The target was a bacterial GDP-mannose pyrophosphatase.

Target sequence: MSISRWKKIKSREYHKNPFWTYKIDDFIIPSTGFKGVYYYVHTTGSSMIIPVTENNTLLLVKQYRYLNKKFSLEFPCGGVKEGATPEDTALLELREETGYSAESLENVGKFCPFNGVTDEYCHVYLAQKLVKSPKRRMILRRFLFMN

Starting minibinder sequence: MSSFGPIISKIDGDDDVFELWLVDDDGASSALVRLLNDDDDDVSSEERREAVFFIIMNFNRIEVDDDDDRIVYRFRR

This is the structural model for those sequences.
Amino acid sequence: MSISRWKKIKSREYHKNPFWTYKIDDFIIPSTGFKGVYYYVHTTGSSMIIPVTENNTLLLVKQYRYLNKKFSLEFPCGGVKEGATPEDTALLELREETGYSAESLENVGKFCPFNGVTDEYCHVYLAQKLVKSPKRRMILRRFLFMN
Amino acid sequence: MSSFGPIISKIDGDDDVFELWLVDDDGASSALVRLLNDDDDDVSSEERREAVFFIIMNFNRIEVDDDDDRIVYRFRR
Repeated sequence: MSISRWKKIKSREYHKNPFWTYKIDDFIIPSTGFKGVYYYVHTTGSSMIIPVTENNTLLLVKQYRYLNKKFSLEFPCGGVKEGATPEDTALLELREETGYSAESLENVGKFCPFNGVTDEYCHVYLAQKLVKSPKRRMILRRFLFMN
Repeated sequence: MSSFGPIISKIDGDDDVFELWLVDDDGASSALVRLLNDDDDDVSSEERREAVFFIIMNFNRIEVDDDDDRIVYRFRR
């Protein structure tokens, strides 16, 4: 006895902003004929980087999390924009958030951060052989909440 | 900070980048070792994946109450 997969009948957009889309799907469970409605947040995914230094330590970045009103130390992470790949996003976010690039980058998995609410997959990368970029990174990017 | 949790310190020259030192405890150092040893025939890809998620679940999103250069953090249980 296996769980029946649910079938999308139609999907519609309720609201869209620069970061995600609020969608509503009509669905049916074929094994029972039950029809329902599913409300969810659609995104194009995210990339997280676990940066390992030559001393076998991990890099974390300090973020202000507005919703919690707290500072948080987190692995570098950012949303995958349309037309970008998770891998290119990982390199970009590592560079922009820490000032490091990596000579070794490996996809080591993915997970769903909030699978009852969003269809987001977060792609996880192990970054090794870190190289400090000579300067830039724009501190202003850290204050722009696009990440 | 009296516990044997991880040690976190700010990287010189970066106000917002921190270095996390995993100390020997039941899971943290072992998970990192498993993650880094992809050439070991005894470490399967599933074991590496489990190590990755252990690291994420335990060390991502560490809330801090003040802006200290050095934070000793107790593991959540």

All structures and binding effects were computed rather than measured.

## Design 1

The binder was altered by M57Q+R61Q, which tightened its predicted grip on the target. Position 57, in helix 2, made no lasting contact before or after. In strand 3, Q61 kept the arginine's backbone hydrogen bond to target L73 and its packing against E74, while binder L32 newly met target V52. Neither mutation could be credited alone, and both were carried into the working design.

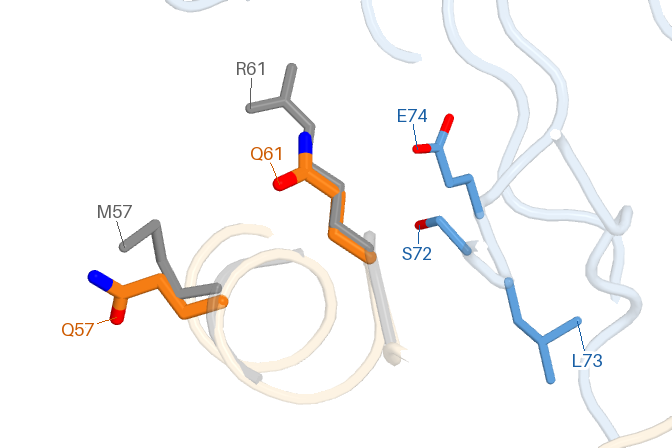
M57Q+R61Q is shown with old side chains in gray, new ones in orange, and target S72, L73 and E74 in blue. Dashes in these pictures mark polar contacts in a single prediction; the text counts only contacts that most of the models share.

## Design 2

S2E was expected to leave affinity intact and was not kept. Neither side chain at this loop position engaged the target. A salt bridge appeared between binder D14 and target K135, without evident benefit.

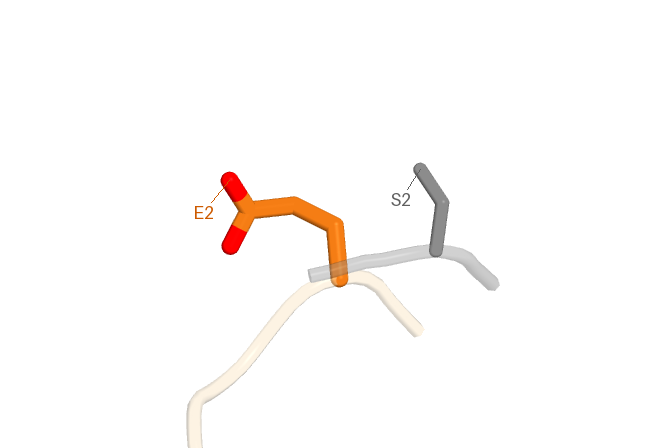
S2E is shown with the old binder laid onto the new pose and no target residue nearby.

## Design 3

For F18Y+L36Y, the predicted result was a large loss of binding relative to the working design. Binder F18, in strand 2, had paired with the backbone of target L60 and rested against K62 and L73. Binder L36, in helix 1, had lain against target V52, L126 and Q128. The variant could not be placed reliably. These largely nonpolar sites may have resisted added hydroxyls or bulk, though either mutation could have been responsible.

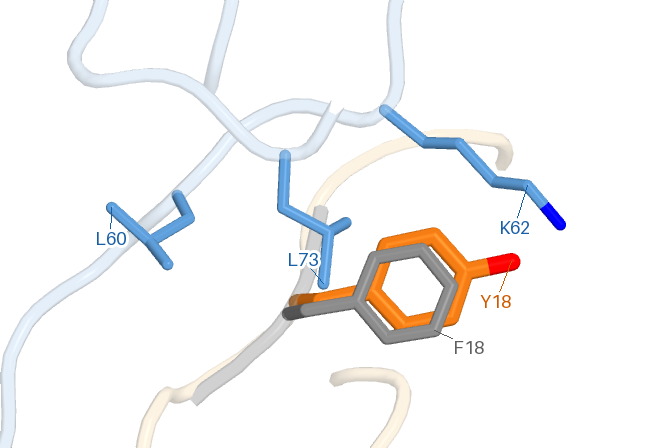
F18Y is shown with target L60, K62 and L73.

## Design 4

Binding was next modelled for F59L, which hurt it. Binder F59, in helix 2, had leaned on target F75, whereas leucine only grazed target L60 and F75, suggesting that the larger ring filled this hydrophobic site better. Binder L32 and L35 also lost contacts.

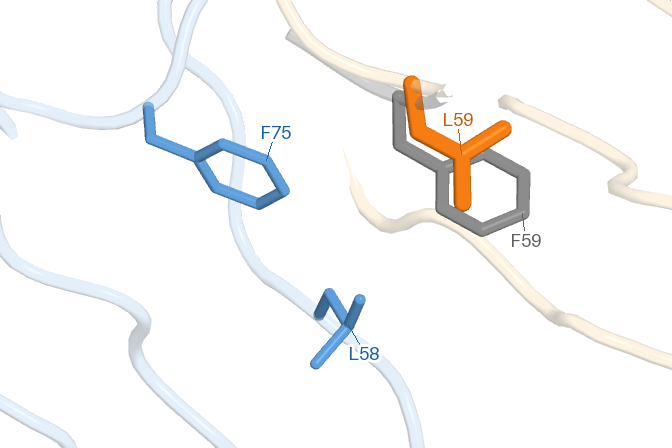
F59L is shown with target L58 and F75.

## Design 5

When G5E was introduced into the working design, predicted binding improved, and the mutation was retained. Position 5, in strand 1, had no stable target partner in either form. Elsewhere, binder V33, L36 and F53 gained contacts with target N56, Q128 and G109, respectively, while binder L32 and L35 lost some. Similar shifts had accompanied F59L, so they did not readily explain the gain.

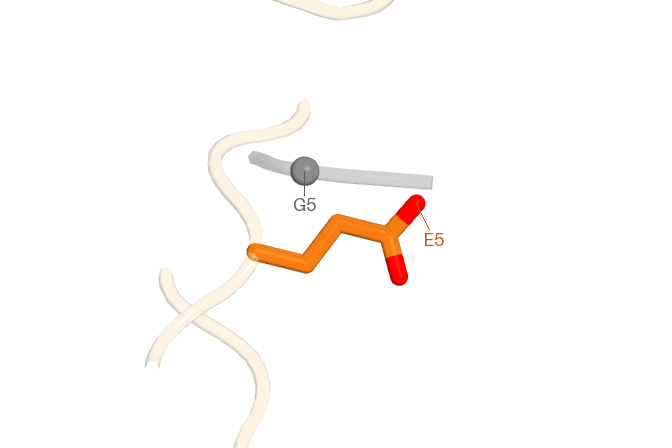
G5E is shown with no target residue close enough to draw.

## Design 6

Altering the binder by S29N+E63W left its predicted grip as it was, and the pair was set aside. Loop residue 29 lost a faint contact with target N55 and N56. In strand 3, E63 had touched target K70, whereas tryptophan also covered R65, N68, F71 and S72. The wider footprint brought no net advantage in this pairing.

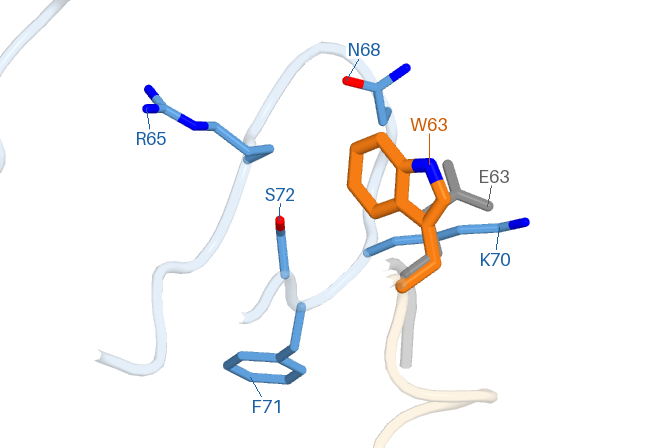
E63W is shown with target R65, N68, K70, F71 and S72.

## Design 7

N37Q+F59N was expected to lower affinity sharply. Loop residue 37 exchanged a marginal contact with target Q128 for a hydrogen bond to target N56. Binder N59 packed against target F75 and bonded to its backbone, but binder N60 lost those same interactions. The new asparagine may simply have displaced its neighbour while making a hydrophobic site more polar, although its effect was not isolated.

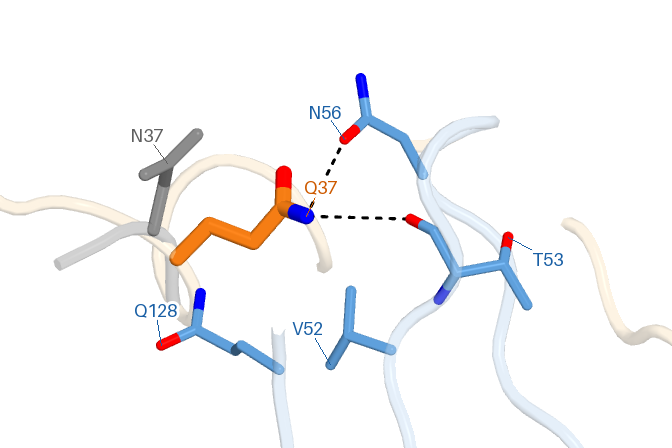
N37Q is shown with target V52, T53, N56 and Q128.

## Design 8

The D16N+L20Y variant fell far below the working design in predicted binding. Loop residue 16 kept its backbone bond to target K62. In strand 2, Y20, like leucine, paired with target L58 and lay against L58 and L60. However, binder L36 parted from target V52, and binder I55 from target L58. The tyrosine may have crowded these neighbours, though removing the charge at position 16 could also have mattered.

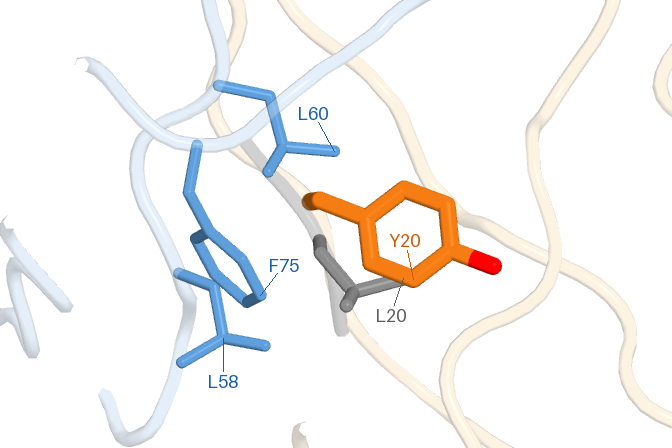
L20Y is shown with target L58, L60 and F75.

## Design 9

Binding was computed for R48H+F53L, which hurt it severely and left no dependable bound structure. In helix 2, R48 had contacted target L126, and F53 had spanned target V108, G109, K110, F111 and V124. Shortening both side chains plausibly deprived the helix of support.

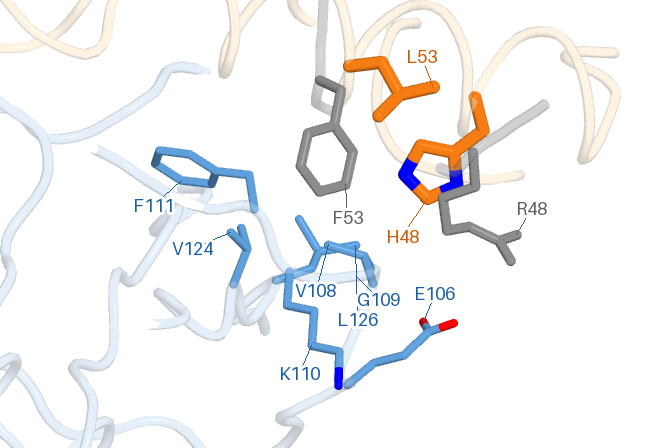
R48H+F53L is shown with target E106, V108 to F111, V124 and L126.

## Design 10

When D66T was introduced, predicted binding was essentially unchanged, and the aspartate stayed. This strand 3 residue had only brushed target F71, and threonine made no persistent contact, consistent with a peripheral role.

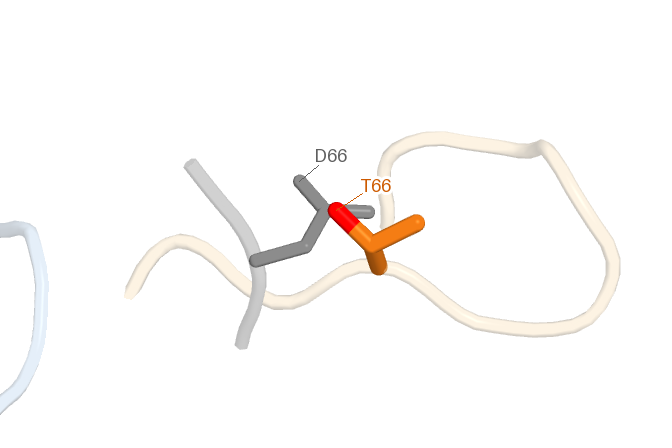
D66T is shown with no target residue nearby.

## Design 11

The binder was altered by E19I, with no appreciable change in its modelled grip. Isoleucine preserved this strand 2 position's packing against target T57 but lost the hydrogen bond to it, which therefore seemed dispensable. The mutation was not adopted.

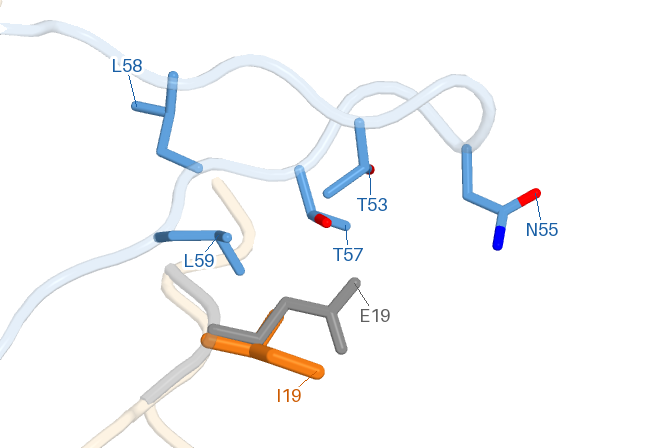
E19I is shown with target T53, N55 and T57 to L59.

## Design 12

E19T+V33Y was expected to preserve affinity and was not carried forward. Binder T19 only skimmed target T57 to L59, and Y33, in helix 1, gave up the valine's contacts with target N56 and L58. New packing by binder L32 and L35 may have offset these losses and others at binder L36 and F53.

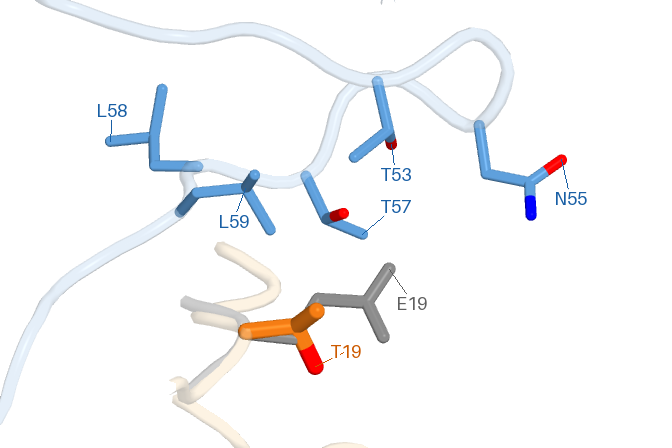
E19T is shown with target T53, N55 and T57 to L59.

## Design 13

For F4V+F53Y, the predicted result was a gain in binding, and both mutations joined the working design. Loop position 4 made no lasting contact in either form. At position 53, broad packing gave way to a hydrogen bond with the backbone of target K110. Tyrosine's hydroxyl could suit an accessible backbone group there, but a contribution from F4V could not be excluded.

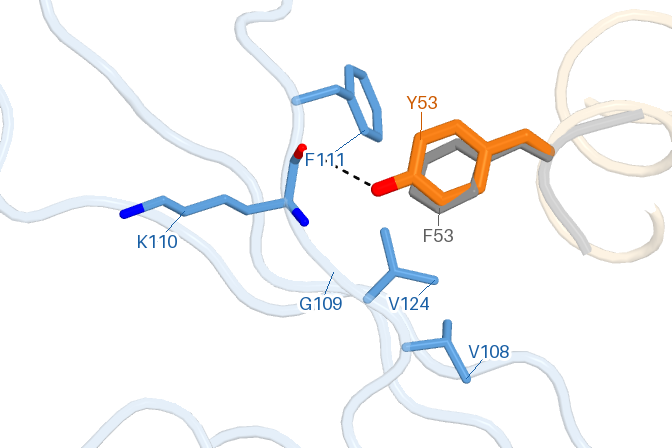
F53Y is shown with target V108 to F111 and V124.

## Design 14

Binding was modelled for D16N+Q61R, which hurt it. The two positions kept their backbone bonds to target K62 and L73, respectively. Elsewhere, packing shifted, and binder L36 and D38 lost hydrogen bonds to target Q128 and S104. Both mutations made the binder less negative, so charge may have played a part. The loss agreed with designs 1 and 8 without isolating either mutation.

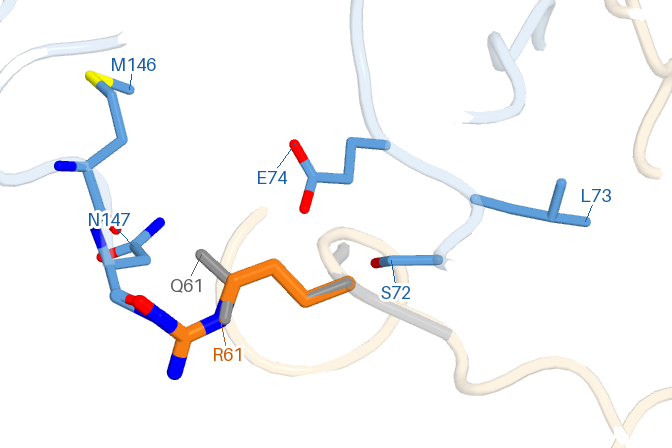
Q61R is shown with target S72 to E74, M146 and N147.

## Design 15

When E63I was introduced, predicted binding weakened. Isoleucine still touched target K70 but could not form the glutamate's salt bridge to it, and binder V64 lost contact with target S72. The missing charge pair was a likely cause. Tryptophan had been tolerated here in an earlier background, perhaps because its broader packing compensated.

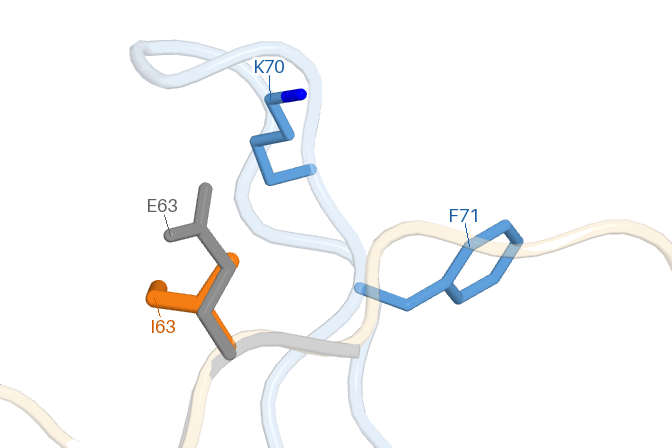
E63I is shown with target K70 and F71.

## Design 16

Altering the binder by S3V+E63I greatly loosened its predicted grip. The salt bridge was again lost, and I63 now scarcely reached target K70 and F71. Binder L36 and D38 also lost hydrogen bonds. Loop position 3 had no stable contact before or after, so its contacts did not explain why the pair fared worse than E63I alone.

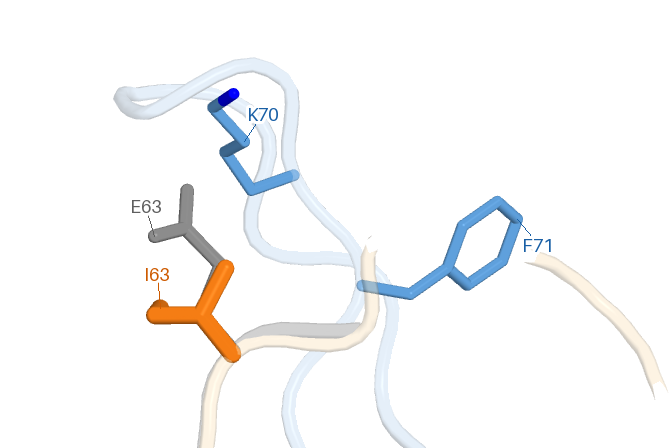
E63I, from S3V+E63I, is shown with target K70 and F71.

## The final design

Design 13 was the best overall. It carried F4V+G5E+F53Y+M57Q+R61Q and was predicted to bind far better than the starting binder, through a confidently modelled interface.

Final sequence: MSSVEPIISKIDGDDDVFELWLVDDDGASSALVRLLNDDDDDVSSEERREAVYFIIQNFNQIEVDDDDDRIVYRFRR

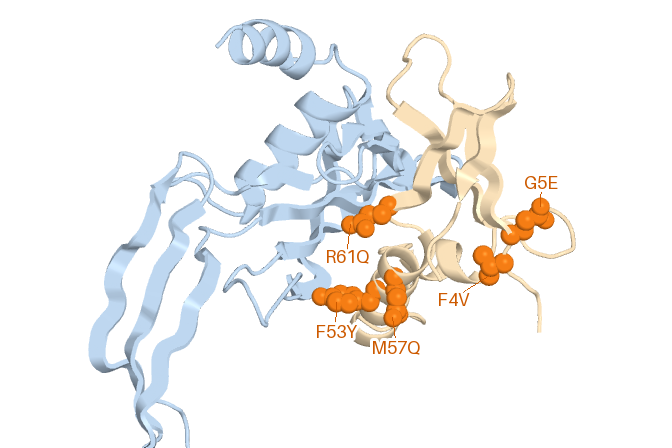
The final complex is shown with the target in pale blue, the binder in pale orange and the mutated side chains as orange spheres.

The predictions favored a binder that paired backbones with two target segments: binder D16, F18 and L20 with target K62, L60 and L58, and binder Q61, I62 and V64 with target L73 and F71. Nonpolar side chains at binder F18, L20, L36, V52, I55 and I56 covered the hydrophobic surface. Around them, binder D14, R48 and E63 met opposite charges at target K135, E106 and K70, while binder Y53 and N60 bonded to the target backbone.

Within the binder, the predictions supported phenylalanine at 59 and glutamate at 5 and 63. On the evidence of paired mutations, they also leaned toward tyrosine at 53 and glutamine at 61, while positions 2, 19, 29, 33 and 66 tolerated the changes tried. They argued against leucine at 59 and isoleucine at 63 and, with less certain attribution, against tyrosine at 18, 20 or 36, asparagine at 16 or 59, and shorter side chains at 48 and 53.